# Side-chain swaps in an antibody against an insect peptidylprolyl isomerase

The starting design is an antibody Fv that sits across strands and loops of a peptidylprolyl isomerase from Pterygota, the winged insects. Its heavy chain (HC) supplies most of the interface, with the light chain (LC) alongside. All structures and binding effects described here are computed, and none has been measured.

Target sequence: MVKKTLQGGVAIEDLKIGNGPVAKPGRMVSVYYIGRLKQNNKSFDSTQQGPGFKFRLGSNEVIKGWDLGVAGMKVGGKRKIVCPPHMAYGSKGSPPVIPPNSTLVFEVELKGVN

Starting design: VH: QVQLVQSGAEVKKPGSSVKVSCKASGYSFRVGWIHWVRQAPGQGLEWMGVIFQGLDIQDYNQRFKGRVTITADESTSTAYMELSSLRSEDTAVYYCARARIFSRALNYWGQGTLVTVSS VL: DIVMTQTPLSLSVTPGQPASISCRSSRSLLDSFGIYDLHWYLQKPGQSPQLLIYKMSRHPIGVPDRFSGSGSGTDFTLKISRVEAEDVGVYYCSQFVELPLTFGQGTKLEIK

Co-folded model of the target and the binder:
């Protein structure tokens, strides 16, 4: 699948293209995901079962790298999203789990769009 | 939806220890932040500590220094909080709660475990 | 540690009337994105706390629109436009911009 670099250095790679509705800014989306620290590949959060993690795309409910990187996915799709620190938790990180200046790697599966 | 189910109420003597469990129910819980918060009768909420089991990282409120140990078992999706050297002022309802990194809010709470410390 | 101070500590409100609860932090609650990491919980009698408002003004699914959060600097407000009987309980503000997590003292809301 094609690897792209988005605004702010967010890297995406579609692992699977979905057949369903498109995730557009302003819509409620539901995802499965796993997030890892790039530096050691250890996971720091996930939702991989049930109704999924729901958020309104493009509304700063999640890190900037997600608002940018989830946009354009189709339901049923799976995407790798790499978020540099300024598109994630920046110089402060999110203690105790996310150190300062951390690059985050996500695999995201779009489960629904409303 | 994630549910957090805690172990049952306990009655303890001063100087002893208690270990409260918190299990994810209905969905697999492999990675995440489990916080422990207590509430003495008629009092407010007091944060005790957190574990992130995927990274084996813990952090504790300094006022419990040396008395609180928080652990987790990934295979059973269960977190544990152990409070040692119990005193009568440790009588409280003990809650586990989950935060997701994006919301940074405690959006899933266990039912609470009453621990009574009396002689 | 960030100290969270709530006022008032108790309210007695006639059904249908508005209510307002203030929360003040000893330091900034802005996260790396410029969003306030301030949250409100409601603990109904005999229940666990439940998330009411997060990130100062955002609603979890199922929270009625009569609840609203606002603020700036270190001063934050929870408003209930029309108090209902089911709103009885203790309201807590909380911060998670840094550890340790800290809570306000709680505000007990009662119906008159």
């Amino acid at each position: 699948m094609v690897k792209k670099t988005l605004q702010g250095g967010v890297a995406i790679e579609d692992l699977k293209i979905g057949n369903g509705p498109v995730a557009k800014p302003g819509r409620m989306v539901s995802v499965y995901y796993i997030g890892r620290l790039k530096q050691n590949n250890k996971s720091f959060d996930s939702t991989q079962q049930g109704p999924g993690f729901k958020f309104r795309l493009g509304s700063n409910e999640v890190i900037k790298g997600w608002d940018l990187g989830v946009a354009g996915m189709k339901v049923g799709g799976k995407r790798k999203i790499v978020c540099p620190p300024h598109m994630a938790y920046g110089s402060k990180g999110s203690p105790p789990v996310i150190p300062p200046n951390s690059t985050l790697v996500f695999e995201v599966e779009l489960k629904g769009v409303n | 939806q994630v549910q957090l189910v805690q172990s049952g109420a306990e009655v303890k003597k001063p100087g002893s220890s208690v270990k409260v469990s918190c299990k994810a129910s209905g969905y697999s819980f492999r990675v995440g932040w489990i916080h422990w918060v207590r509430q003495a009768p008629g009092q407010g909420l007091e944060w005790m500590g957190v574990i992130f089991q995927g990274l084996d990282i813990q952090d504790y409120n300094q006022r419990f220094k040396g008395r609180v140990t928080i652990t987790a078992d990934e295979s059973t999706s269960t977190a544990y909080m152990e409070l040692s050297s119990l005193r009568s002022e440790d009588t409280a309802v003990y809650y586990c709660a989950r935060a997701r990194i994006f919301s940074r809010a405690l959006n899933y709470w266990g039912q609470g475990t009453l621990v009574t410390v009396s002689s | 540690d960030i100290v969270m101070t709530q006022t008032p500590l108790s309210l007695s409100v006639t059904p249908g009337q508005p209510a307002s609860i203030s929360c003040r932090s000893s330091r900034s609650l802005l996260d790396s994105f410029g969003i306030y990491d301030l949250h409100w919980y409601l603990q109904k009698p005999g229940q666990s706390p439940q998330l009411l408002i997060y990130k100062m003004s955002r609603h979890p699914i199922g929270v009625p629109d009569r609840f609203s959060g606002s603020g700036s600097g270190t001063d934050f407000t929870l408003k209930i436009s029309r108090v209902e009987a089911e709103d009885v309980g203790v309201y807590y503000c909380s911060q998670f911009v840094e550890l340790p997590l800290t809570f306000g003292q709680g505000t007990k809301l009662e119906i008159k």

Numbering runs sequentially along each chain, without an antibody numbering scheme. CDR-H3 reaches into a largely aromatic pocket and also meets target D45 and S94. CDR-H1 and CDR-H2 cover the target's K42–D45 strand and P96–V97 loop. CDR-L1 lies by target A88, Y89 and K92, and CDR-L2 by N60 and E61.

Each variant is compared with the parent sequence, the best design up to that point.

## HC F102L

What happens when this CDR-H3 phenylalanine becomes leucine?

Result: Predicted binding is weaker. In the parent, HC F102 nestles among target Y33, F53, V62, I63, W66 and F106. The variant cannot be placed reliably, so its contacts are unknown. Leucine is still hydrophobic, but probably fills this aromatic pocket less well than a broad, flat ring.

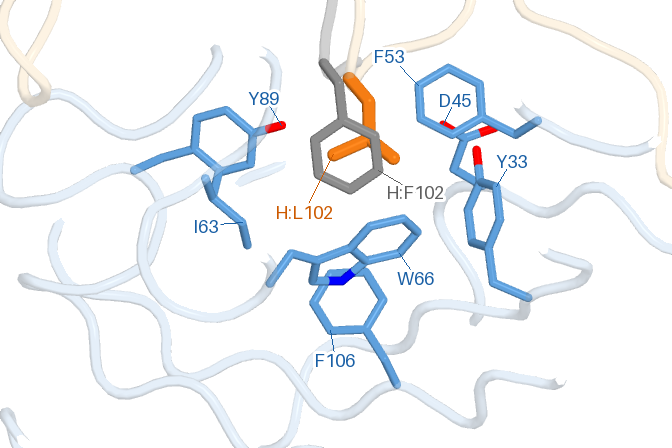
HC F102L near target Y33, F53, W66 and F106, with the old side chain gray, the new one orange and target residues blue. Throughout, dashed lines are the polar contacts of just the one model drawn; a bond that most other predictions lack is treated as absent in the text.

## HC W33L/R100S

How does the design fare with leucine in CDR-H1 and serine in CDR-H3?

Result: The pair is expected to hurt. HC W33 originally rests on target V97, while HC R100 hydrogen-bonds to Y33 and T47 and lies against F53. Both replacements are smaller and may lose that reach. With no dependable model of the complex, neither swap can be singled out.

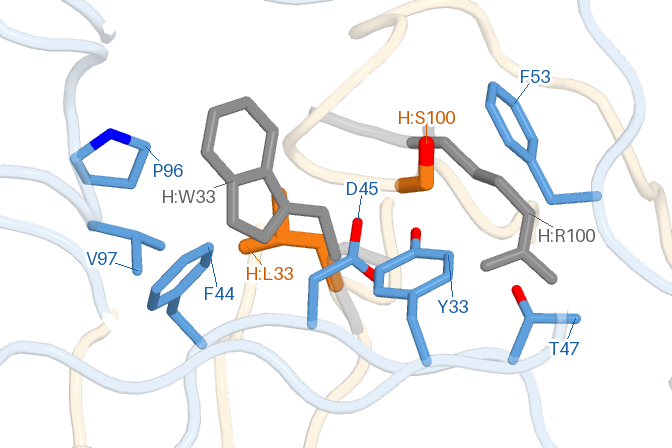
HC W33L/R100S with target Y33, T47, F53, P96 and V97.

## HC F52Y with LC S32F

What follows from adding a hydroxyl in CDR-H2 and a ring in CDR-L1?

Result: Predicted affinity decreases. In the parent, HC F52 lies against target S43, F44 and V97, and LC S32 just grazes Y89 and K92. The hydroxyl might be awkward to bury, or the new ring might crowd the target loop, but the variant's position is too uncertain to tell.

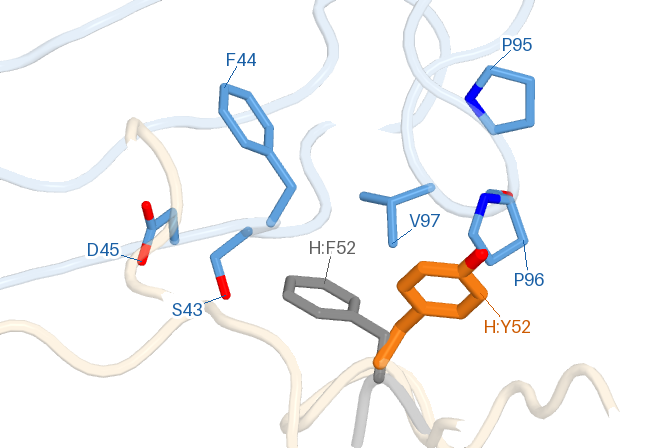
HC F52Y, laid onto the parent's pose, near target S43, F44 and V97.

## HC L55N with LC S32G

What do asparagine in CDR-H2 and glycine in CDR-L1 do together?

Result: This variant is less likely to bind, by the model, and finds no convincing placement. HC L55 normally leans on target K42, whose long carbon stem may suit leucine better than a polar amide. Glycine also removes the LC S32 side chain and could loosen its loop. Either swap may be responsible.

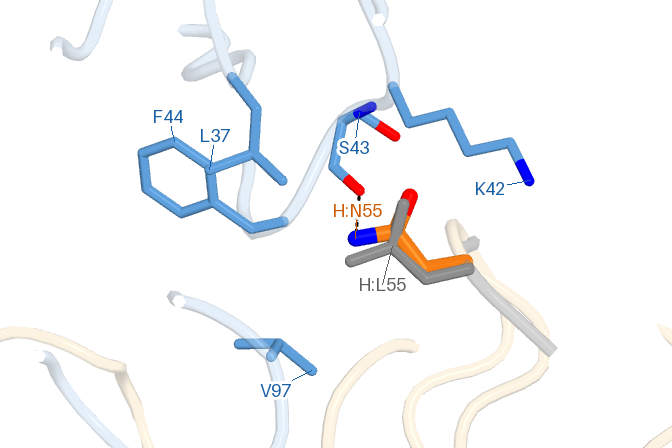
HC L55N beside target K42, S43, F44 and V97.

## LC F33V

How does valine compare with phenylalanine at this CDR-L1 position?

Result: Predicted binding is about the same. The ring's contacts with target A88 and Y89 give way to a contact with H86 and a backbone hydrogen bond to K64. Elsewhere, HC L55 gains target F44 while HC V31 loses F44 and D45. The ring appears dispensable, but the starting design remains the parent.

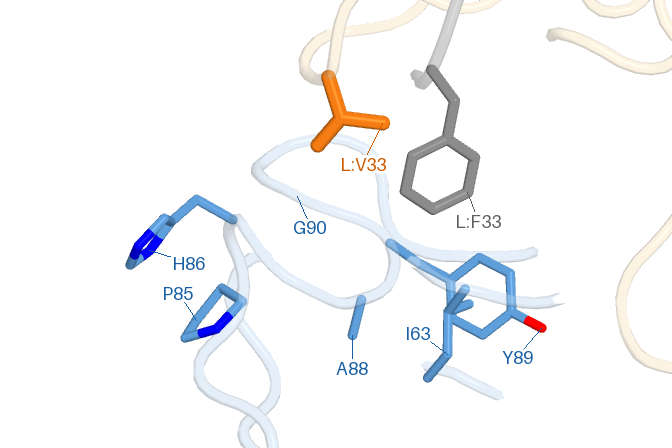
LC F33V near target H86, A88 and Y89.

## HC S28A with LC R58M

What is the effect of alanine in CDR-H1 and methionine in CDR-L2?

Result: The modelled interface deteriorates, leaving no trustworthy arrangement. In the parent, HC S28 only brushes target Q49. LC R58 rests against N60 and E61 and hydrogen-bonds to the N60 backbone. Methionine cannot donate that bond, though the paired swaps leave the cause open.

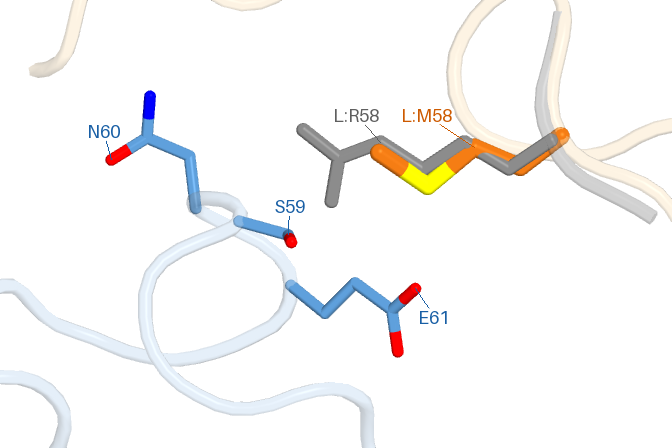
LC R58M beside target S59, N60 and E61.

## HC I101E

What happens when this CDR-H3 isoleucine becomes glutamate?

Result: Predicted affinity increases greatly, and this variant becomes the parent. Isoleucine touches target D45, Y89, S94 and I98, with backbone hydrogen bonds to D45 and Y89. Glutamate lies against D45 and V97 and hydrogen-bonds to S94, which an isoleucine side chain cannot do.

Nearby, the HC F102 backbone gains a bond to target D45, and HC R104 gains one to the S94 backbone. These new bonds plausibly seat CDR-H3 better, outweighing the loss of the salt bridge between HC R98 and target D45.

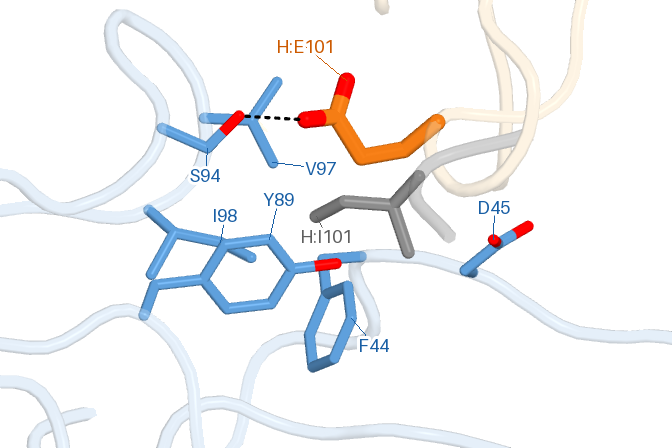
HC I101E among target D45, Y89, S94, V97 and I98.

## HC R100L with LC F33N

How does the design respond to leucine in CDR-H3 and asparagine in CDR-L1?

Result: Predicted binding is stronger, and both swaps are carried forward. HC R100 gives up its hydrogen bond to target T47, and leucine only skims Y33, D45–T47 and F53. At LC 33, ring contacts with target I63, A88 and Y89 are replaced by a hydrogen bond to the A88 backbone. An amide suits an accessible backbone group, but the gain cannot be assigned to either swap alone.

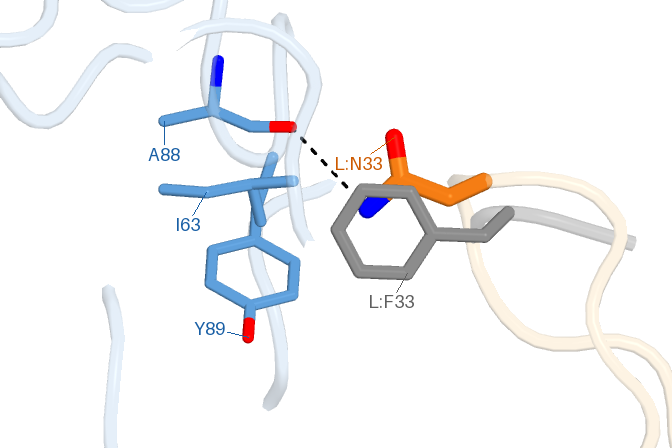
LC F33N near target I63, A88 and Y89.

## HC I57L with LC R58Y

What comes of leucine in CDR-H2 together with tyrosine in CDR-L2?

Result: Predicted binding is much weaker. HC I57 touches target P96 and V97, whereas the differently branched leucine keeps only V97. Tyrosine at LC 58 stays against target E61 but lacks arginine's bond to its backbone. HC F102 also loses target Y33, and LC S32 loses a bond to the G93 backbone. These scattered losses suggest a shifted fit, for which either swap could account.

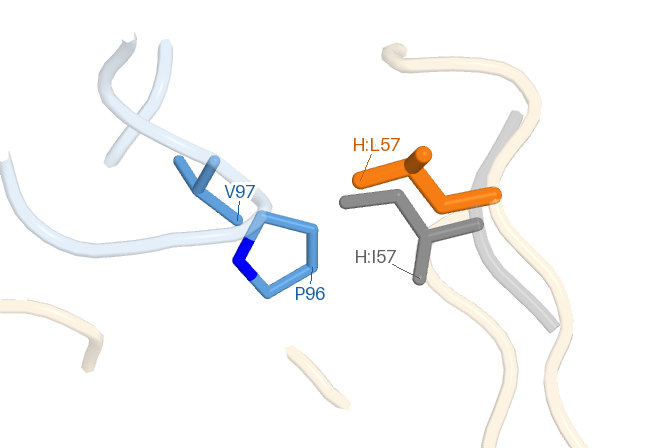
HC I57L beside target P96 and V97.

## HC G32H

What happens when histidine replaces this CDR-H1 glycine?

Result: Predicted affinity decreases sharply. Glycine has no persistent target contact, and histidine adds only a glancing one with S46. Meanwhile, HC R104 loses its hydrogen bonds to target S94, and HC L55 loses F44. Glycine may allow a loop shape or close fit that a bulky ring disrupts.

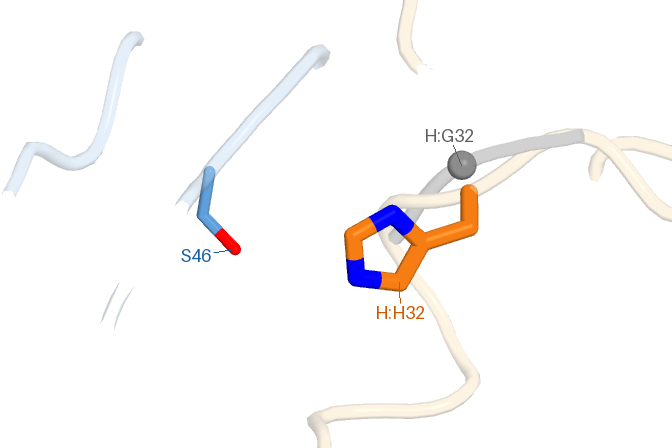
HC G32H near target S46.

## HC G54E

What happens when glutamate replaces this CDR-H2 glycine?

Result: The modelled interface improves, making this the new parent. Glycine scarcely reaches target K42. Glutamate lies along K42 and S43 and hydrogen-bonds to the S43 backbone, although HC V31 loses its contact with S46. The added reach and hydrogen bond probably explain the gain. The nearby lysine may also favor a negative charge, but no salt bridge is seen.

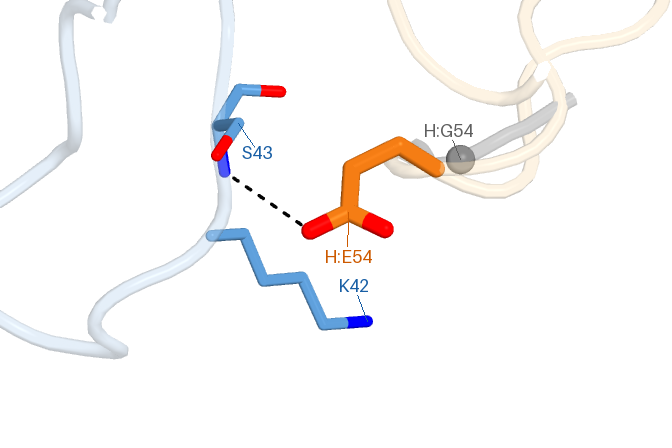
HC G54E beside target K42 and S43.

## HC G32H with HC E54 in place

How does the same CDR-H1 histidine fare in the updated parent?

Result: The swap is again expected to hurt badly. It replaces a glycine with no lasting target contact, and this time the complex has no reliable arrangement. The repeated outcome supports the inference that this position matters for the antibody's own shape.

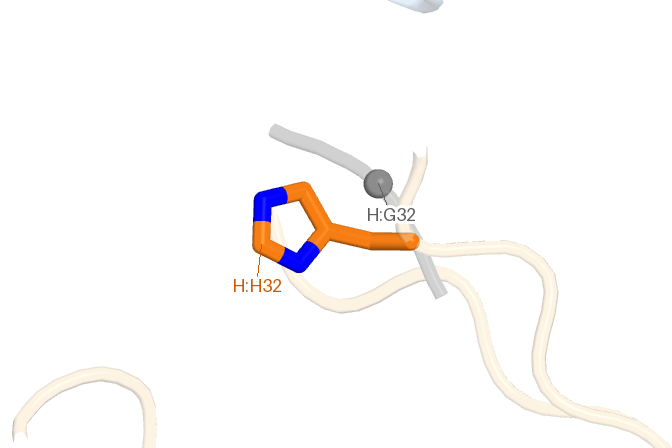
HC G32H, with no target residue close enough to be drawn.

## LC R58I

How does isoleucine compare with arginine in CDR-L2?

Result: Predicted affinity is essentially unchanged, and the parent keeps arginine. Isoleucine still touches target E61 but cannot hydrogen-bond to its backbone. LC S32 gains contact with target Y89, while HC E54 loses K42. Arginine's charge and bond thus seem optional here, so their loss alone is an unlikely explanation for the methionine and tyrosine variants.

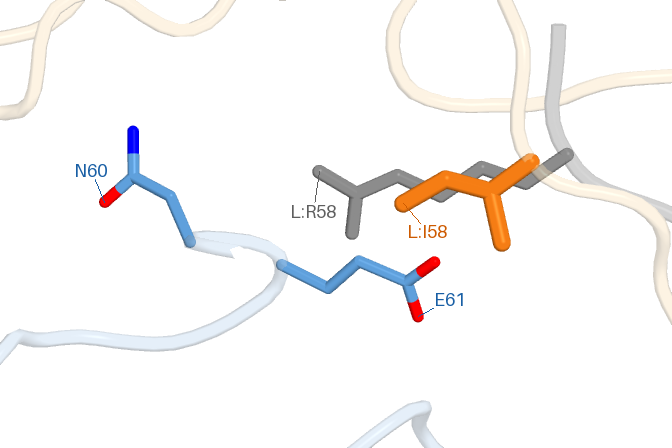
LC R58I beside target N60 and E61.

## HC W33A

What is the effect of alanine in place of this CDR-H1 tryptophan?

Result: Predicted binding is weaker. Tryptophan covers target P96 and V97, whereas alanine maintains no target contact. HC E101 gains a contact with I98, evidently too little to compensate. A large ring seems well suited to this nonpolar loop, consistent with the earlier variant containing HC W33L.

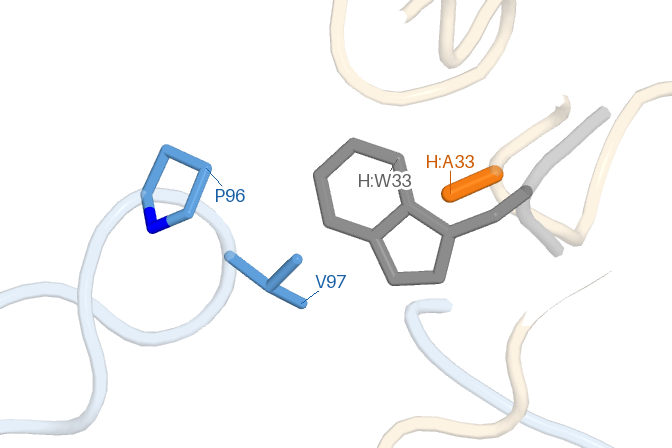
HC W33A near target P96 and V97.

## HC V31I/F102V

What results from isoleucine in CDR-H1 and valine in CDR-H3?

Result: The design is less likely to bind, by the model. Isoleucine keeps HC V31's contacts with target S43 and D45 and adds S46. Valine at HC 102 retains the backbone bond to D45 and the contact with F53, but loses Y33, W66 and F106. HC E54 also loses target K42. The underfilled pocket is the likelier cause, given HC F102L, though this pair does not isolate it.

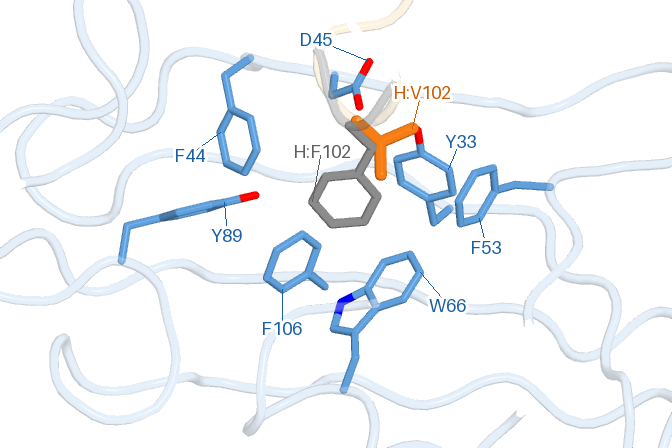
HC F102V among target Y33, D45, F53, W66 and F106.

## The best design

The best design carries HC G54E/R100L/I101E and LC F33N. Its predicted binding is much stronger than the starting design's, and its interface is modelled with confidence.

Final sequence: VH: QVQLVQSGAEVKKPGSSVKVSCKASGYSFRVGWIHWVRQAPGQGLEWMGVIFQELDIQDYNQRFKGRVTITADESTSTAYMELSSLRSEDTAVYYCARALEFSRALNYWGQGTLVTVSS VL: DIVMTQTPLSLSVTPGQPASISCRSSRSLLDSNGIYDLHWYLQKPGQSPQLLIYKMSRHPIGVPDRFSGSGSGTDFTLKISRVEAEDVGVYYCSQFVELPLTFGQGTKLEIK

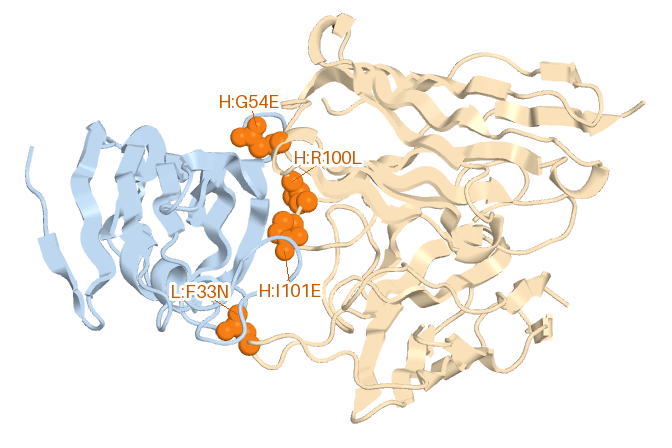
The whole final complex, with the target pale blue, the binder pale orange and side chains that differ from the start shown as orange spheres.

## What this target wants from a binder

The predictions favor an aromatic ring at HC 102, in the pocket of target Y33, F53, W66 and F106, and a large ring at HC 33 over P96 and V97. HC F52, L55 and I57 extend the nonpolar cover across target F44, P96 and V97, although their swaps were tested only in pairs.

Around these contacts, the models favor hydrogen-bonding side chains: glutamate at HC 101 for target S94, supported by HC R104, and glutamate at HC 54 for the S43 backbone. HC L100 and LC N33 are favored as a pair. LC 33 also tolerates valine, and LC 58 tolerates isoleucine.

The predictions argue against shrinking the rings at HC 33 and HC 102, combining HC I57L with LC R58Y, or putting a bulky residue such as histidine in place of HC G32.